# Tuning a nanobody against a bacterial ferredoxin domain

Near the end of a bacterial (2Fe-2S) ferredoxin domain-containing protein sits a tryptophan, flanked by an aspartate and a short hydrophobic stretch. That patch was part of the site for a designed nanobody, which was altered trial by trial and compared each time with the current lead. Every structure here, and every verdict on whether binding rose, fell or held, came from computation rather than experiment.

Target: MDKIKSIEELRKLRETAQSFLKARQGEAKVKIYISMGTVGIAAGARDVLLAILDELQKRNFTDVQIIERGSMGLDIEEPVVAVERDGVKVYYGHVTPEMAREIVASHVINGQIVSDWVIAKE

Starting nanobody: EVQLVESGGGLVQAGGSLRLSCAASGRTFSIIVMGWFRQAPGKERTFVARIIWKRPYTYYADSVKGRFTISRDNAKNTVYLQMNSLKPEDTAIYYCAAGDIVELERGEAYWGQGTQVTVSS

The predicted pose of the binder on its target:
Amino acid sequence: MDKIKSIEELRKLRETAQSFLKARQGEAKVKIYISMGTVGIAAGARDVLLAILDELQKRNFTDVQIIERGSMGLDIEEPVVAVERDGVKVYYGHVTPEMAREIVASHVINGQIVSDWVIAKE
Amino acid sequence: EVQLVESGGGLVQAGGSLRLSCAASGRTFSIIVMGWFRQAPGKERTFVARIIWKRPYTYYADSVKGRFTISRDNAKNTVYLQMNSLKPEDTAIYYCAAGDIVELERGEAYWGQGTQVTVSS
Repeated sequence: MDKIKSIEELRKLRETAQSFLKARQGEAKVKIYISMGTVGIAAGARDVLLAILDELQKRNFTDVQIIERGSMGLDIEEPVVAVERDGVKVYYGHVTPEMAREIVASHVINGQIVSDWVIAKE
Repeated sequence: EVQLVESGGGLVQAGGSLRLSCAASGRTFSIIVMGWFRQAPGKERTFVARIIWKRPYTYYADSVKGRFTISRDNAKNTVYLQMNSLKPEDTAIYYCAAGDIVELERGEAYWGQGTQVTVSS
């Protein structure tokens, strides 16, 4: 999926992911936050979001909510992705599409924080 | 649980250089970010520089960009501040800080005792 570059491809992937996730009722086990304001987009957040959506779909993981924010107050560290599960919210900074796929596989799906990439916790 | 000890401060002439060190001990595996702050007499403590420990992204206050360089030595759990082209307005107590990005911003980091830097004209 590293070849998806167009806004139209992102839109289609978002629509597929939303249909896929909407089949669930109730609270998602995992929440993924991504900063998609001007600073985040300039830093490459669209490609990061594409990687997240594609990885979730490839692994058929539905117990997740994706929350796009303007900013999470960490603009210098963007692209910023946060993962909330098991009562802990972990922020990752300077995230690339490749890192995003690993964050999905390790932390989102399997609950293993990628400690080397963490910039904050709450 | 994390102890920070600064060293390398002193008296230096304007235009000179000085290198500060901050050694961390204790439960250092939990350190995400280390940084430097400074406090001039009668002023509030202000940000100087920080480095993300595992992936050494750096960030500097505008007043020191191009003159100061932060770096780290993982094997020694030590962060450095190389200060070049020093000015009298750099005179301050320099404090080392450790925590995560939010903790540093909120002043909730672990702090060292400080080391005095005095720049004479």

Numbering runs sequentially along each chain, without an antibody scheme. The nanobody's CDR2 faced target residues I76, E77, H94, D116 and W117, while CDR1 and CDR3 met the stretch from V118 to K121.

## Trial 1: I52V and Y59I

In CDR2, I52 grazed target E77, H94 and I119, and Y59 rested on I76. With both substitutions applied, predicted binding fell sharply. No reliable pose emerged. Both side chains shrank, perhaps leaving too little to reach the target.

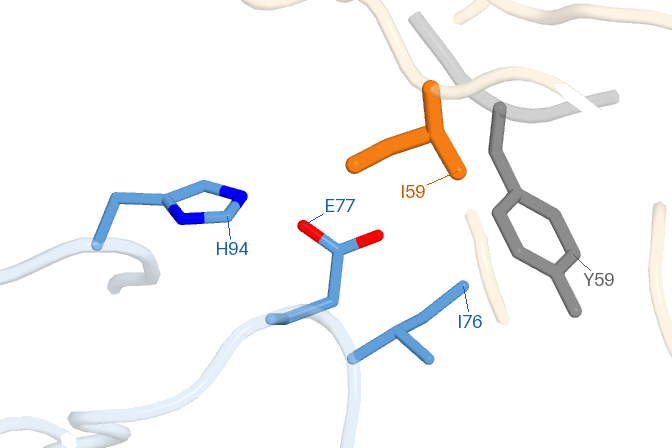
Y59I near target I76, E77 and H94, with the old side chain gray, the new one orange and target residues blue. Throughout, dashed lines are the polar contacts of just the one model drawn; the description keeps to bonds found in a majority of the models.

## Trial 2: R50A and Y59Q

CDR2's R50 formed a salt bridge with target E77, and Y59 touched I76. In modelled binding, this pair made the nanobody far inferior to the current lead. Its placement was uncertain. Alanine cannot pair with a glutamate, and glutamine offers isoleucine little hydrophobic surface, so either could be responsible.

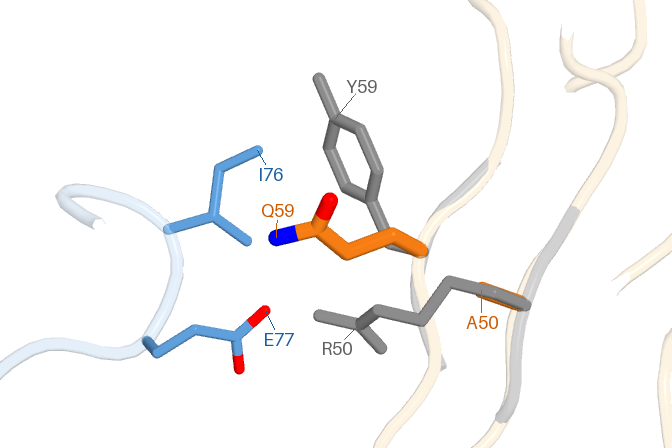
R50A and Y59Q by target I76 and E77, with the variant overlaid on the earlier pose.

## Trial 3: K54Y and Y59Q

K54 in CDR2 lay against target D116 and paired with its charge, while Y59 covered I76. The substitutions seemed to hurt predicted binding badly. Again no convincing complex formed. Tyrosine removed a positive charge, though Y59Q was common to this setback and the previous one.

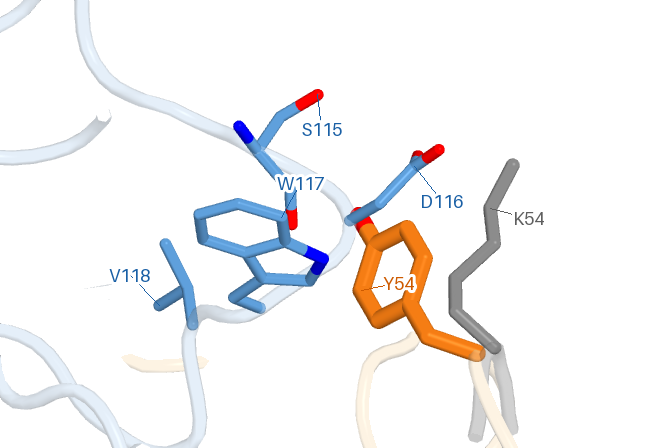
K54Y beside target S115 to V118, superimposed on the earlier pose.

## Trial 4: I32F and I101F

I32 in CDR1 contacted target V118 and I119. I101 in CDR3 touched E77 and I119, and its backbone hydrogen-bonded to that of I119. It would seem that the two phenylalanines left computed affinity much lower. The model could not settle on a pose, possibly because the rings crowded a surface that isoleucine already fitted.

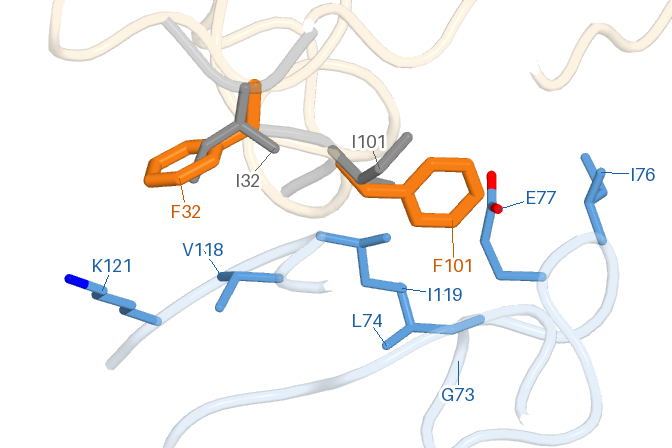
I32F and I101F among target residues including E77, V118 and I119.

## Trial 5: K54R and D100N

K54 paired with target D116, while CDR3's D100 sat against A120 and hydrogen-bonded to the K121 backbone. This variant was predicted to bind far more weakly than the current lead.

R54 kept the salt bridge. N100 still touched A120 but lost the hydrogen bond, and neighboring I101 came away from E77. That points toward D100N, since a carboxylate accepts a backbone NH more strongly than an amide does, although it was not tested alone.

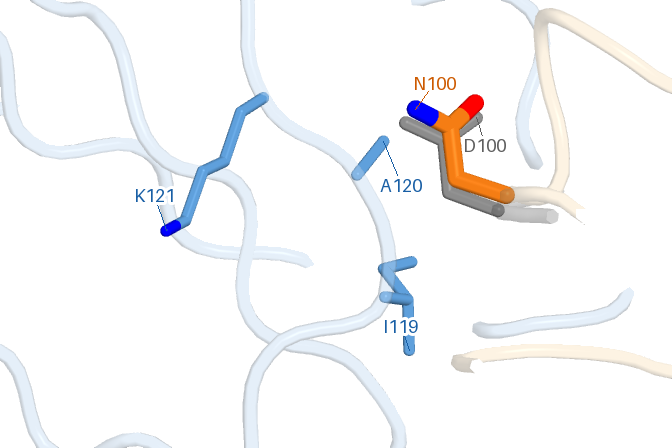
D100N next to target I119, A120 and K121.

## Trial 6: R50N and Y59W

R50 was the charge partner of target E77, and Y59 leaned on I76. With these substitutions in place, expected binding dropped steeply. There was no trustworthy pose to inspect. Asparagine is short and neutral, and tryptophan may have been too bulky.

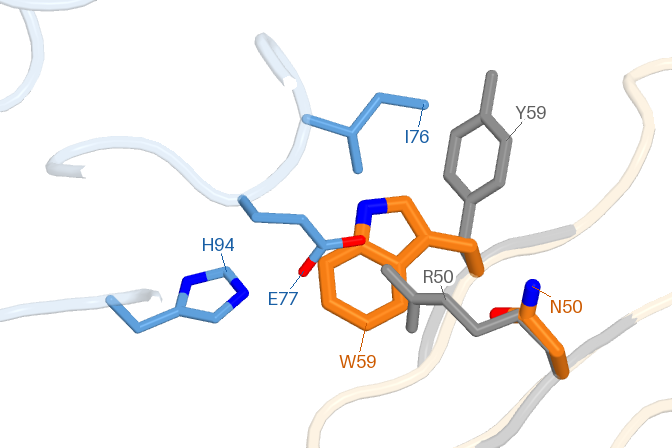
R50N and Y59W near target I76, E77 and H94, laid over the earlier pose.

## Trial 7: Y57T and V102I

Y57 in CDR2 lay against target H94, and V102 in CDR3 only brushed L74 and A120. For predicted binding, the pair left the nanobody behind the current lead.

I102 reached Y91 and A120, and the nanobody's R106 gained a salt bridge to E122. However, T57 scarcely met H94, and the nanobody's R55 lost its contact with W117. The CDR2 losses probably outweighed the CDR3 gains.

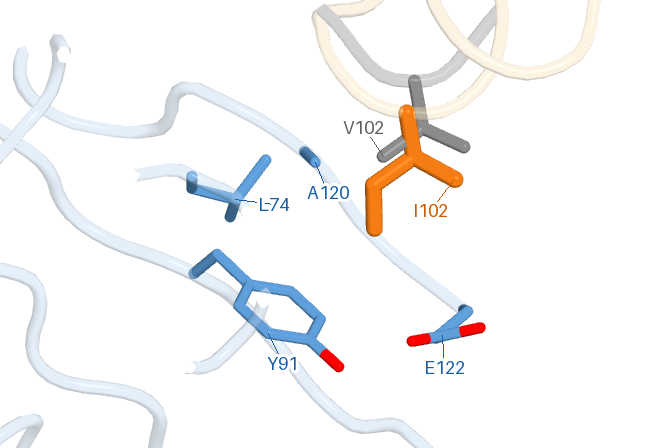
V102I among target L74, Y91, A120 and E122.

## Trial 8: I32N and I52L

I32 covered target V118 and I119, while I52 made only glancing contacts. Together the substitutions seemed to matter little for modelled binding, and the lead stayed unchanged.

N32 touched V118 and hydrogen-bonded to its backbone, but gave up I119, which L52 now pressed against. K54 lost its salt bridge to D116. Gains and losses may have cancelled.

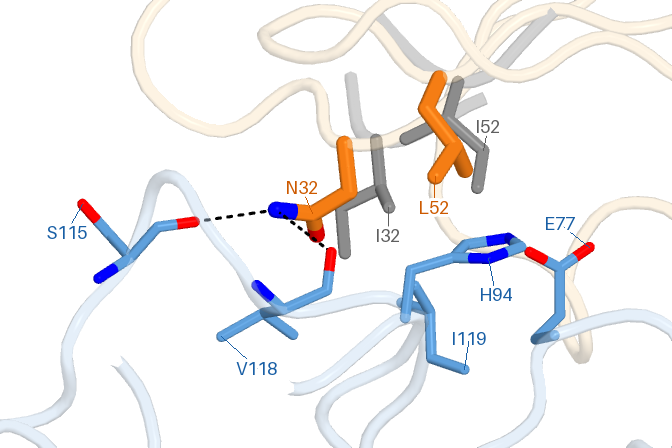
I32N and I52L with target E77, H94, V118 and I119.

## Trial 9: I52L and Y57F

I52 skimmed target E77, H94 and I119, and Y57's ring met H94. These substitutions appeared to leave predicted affinity higher, and both were carried forward into a new lead.

L52 again settled on I119, this time with I32 retained, and F57 kept the H94 contact without a hydroxyl. Leucine branches farther from the backbone than isoleucine, which plausibly improved the fit, though the credit belongs to the pair.

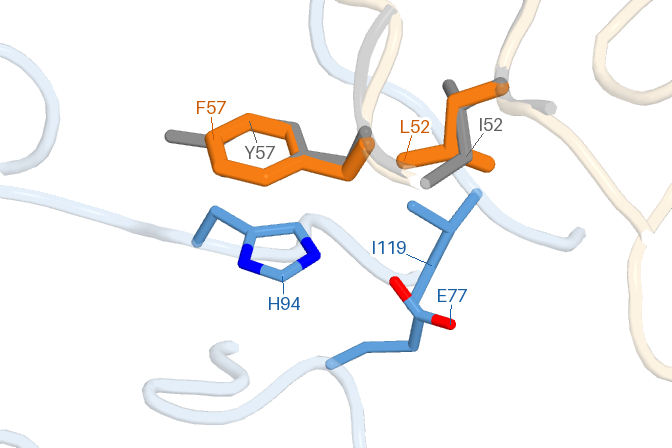
I52L and Y57F facing target E77, H94 and I119.

## Trial 10: R55F and Y59F

In the current lead, CDR2's R55 hydrogen-bonded to the backbone of target G93 and H94 and lay against W117. Y59 still touched I76. The variant was computed to bind much more weakly, with no dependable pose. Phenylalanine cannot donate arginine's hydrogen bonds, a likely cost, but losing the Y59 hydroxyl may also have mattered.

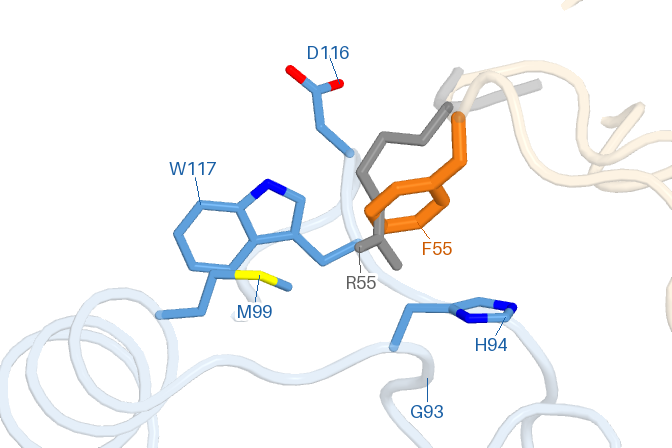
R55F near target G93, H94, M99 and W117.

## Trial 11: R55P and Y59V

This trial replaced the same residues, R55 at target G93, H94 and W117, and Y59 at I76. With proline and valine there, predicted binding was greatly reduced. The pose was again unresolved. Proline lacks arginine's reach and hydrogen-bond donors, and might also distort the loop.

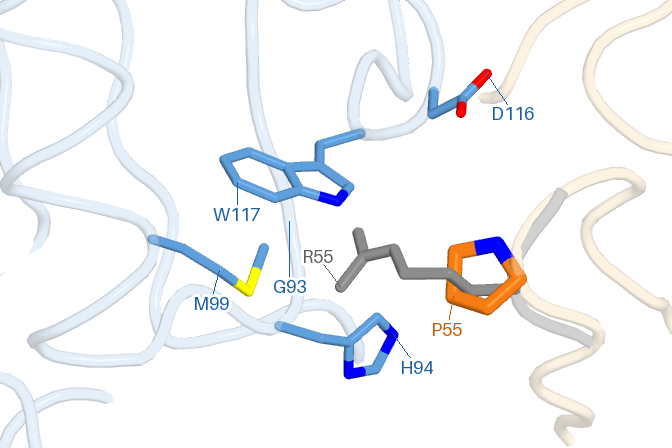
R55P by target G93, H94, M99 and W117.

## Trial 12: L52I and D100Y

L52 rested on target I119, and D100 engaged A120 and the K121 backbone. In expected binding, this variant fell far short of the current lead, and it could not be placed with confidence. Isoleucine at 52 had supported a pose in the starting design, making the bulky, uncharged Y100 the stronger suspect.

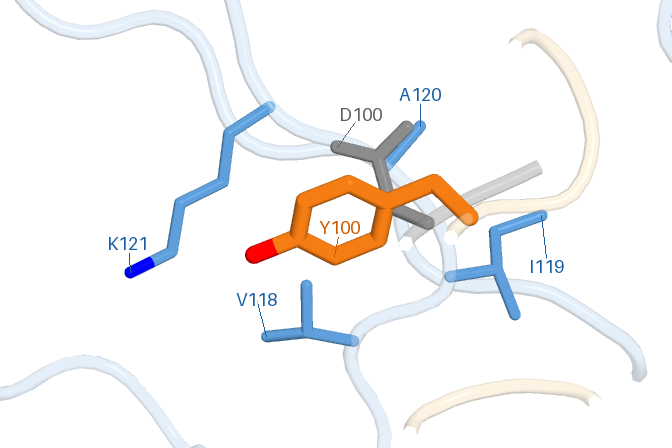
D100Y alongside target V118 to K121.

## Trial 13: K54R and F57S

In the current lead, K54 touched target D116 without a salt bridge, and F57 lay on H94. The pair seemed to do heavy damage to predicted binding.

R54 formed the salt bridge and reached S115, S57 hydrogen-bonded to H94, and R55 gained contact with H94. These additions do not explain the drop. As with Y57T, removing the ring at 57 may have been costly.

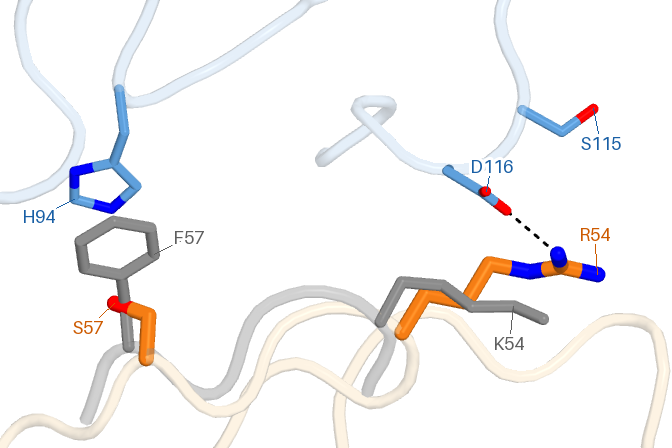
K54R and F57S with target H94, S115 and D116.

## Trial 14: L52N and K54R

L52 contacted target I119, and K54 contacted D116. It would seem that these substitutions lowered computed affinity.

N52 left I119 and hydrogen-bonded to E77, while R54 paired with D116. Y59 gained contact with E77 and hydrogen bonds to E77 and H94. Polar bonds must compete with water, so they may not have repaid the lost hydrophobic contact.

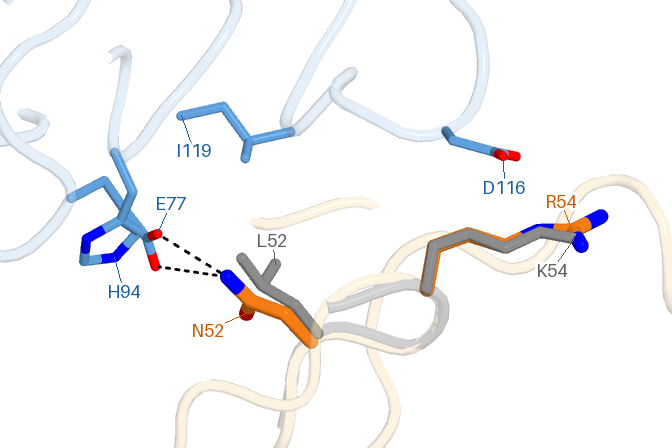
L52N and K54R among target E77, H94, D116 and I119.

## Trial 15: I32L and D100Y

I32 sat on target V118 and I119, and D100 held A120 and the K121 backbone. This nanobody was predicted to bind far less well than the current lead. No credible pose appeared, just as in the earlier D100Y trial, so the milder I32L could not be judged separately.

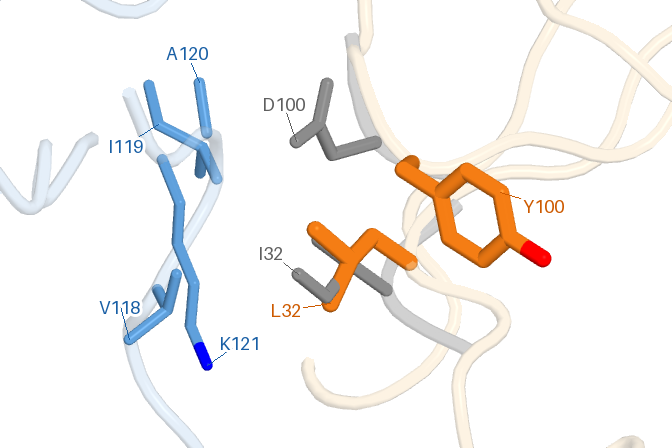
I32L and D100Y along target V118 to K121.

## Trial 16: L52M and V102L

L52 lay against target I119, and V102 by now rested on A120. With both substitutions applied, predicted binding improved, and the variant became the lead.

M52 kept the I119 contact. L102 spanned Y91 and A120, and R106 gained a salt bridge to E122. V102I had brought the same contacts, but alongside the loss of the ring at 57. A larger aliphatic side chain at 102 probably helped, although methionine's share is unknown.

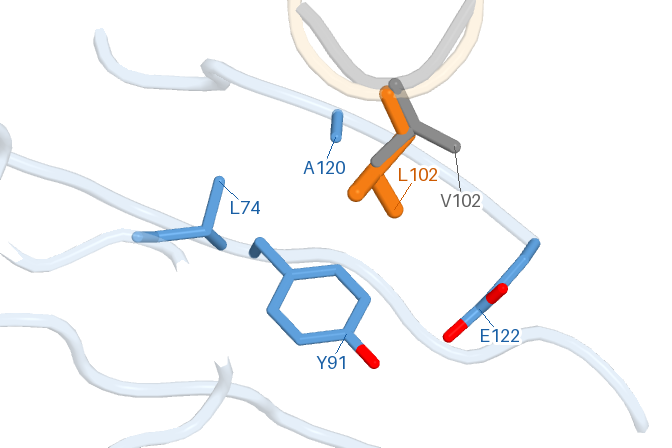
V102L beside target L74, Y91, A120 and E122.

## What this target wants

The best design came from trial 16 and carried I52M, Y57F and V102L relative to the start. It had a confidently modelled interface and far better predicted binding than the starting nanobody.

Final nanobody: EVQLVESGGGLVQAGGSLRLSCAASGRTFSIIVMGWFRQAPGKERTFVARIMWKRPFTYYADSVKGRFTISRDNAKNTVYLQMNSLKPEDTAIYYCAAGDILELERGEAYWGQGTQVTVSS

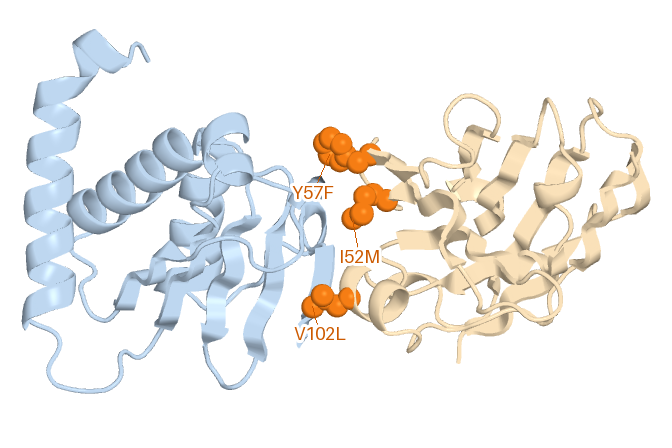
The final complex, with the target pale blue, the nanobody pale orange and side chains that differ from the start as orange spheres.

The predictions favor aliphatic side chains along the target's hydrophobic stretch: I32 on V118 and I119, methionine or leucine at 52 on I119, I101 with its backbone bonded to I119, and L102 across Y91 and A120. They also favor an aromatic ring at 57 against H94, and Y59 against I76.

Around that core, the favored designs placed R50 opposite target E77, K54 opposite D116 and, in the final model, R106 opposite E122. R55 and D100 gripped the target's backbone, at G93 and H94 and at K121 respectively.

Since substitutions always came in pairs, individual blame is tentative. Still, the predictions argue against replacing R50, R55, Y59 or D100, putting phenylalanines at 32 and 101 together, or using small polar residues at 52 or 57. Every variant with K54R also fell behind, and added polar contacts did not by themselves ensure better predicted binding.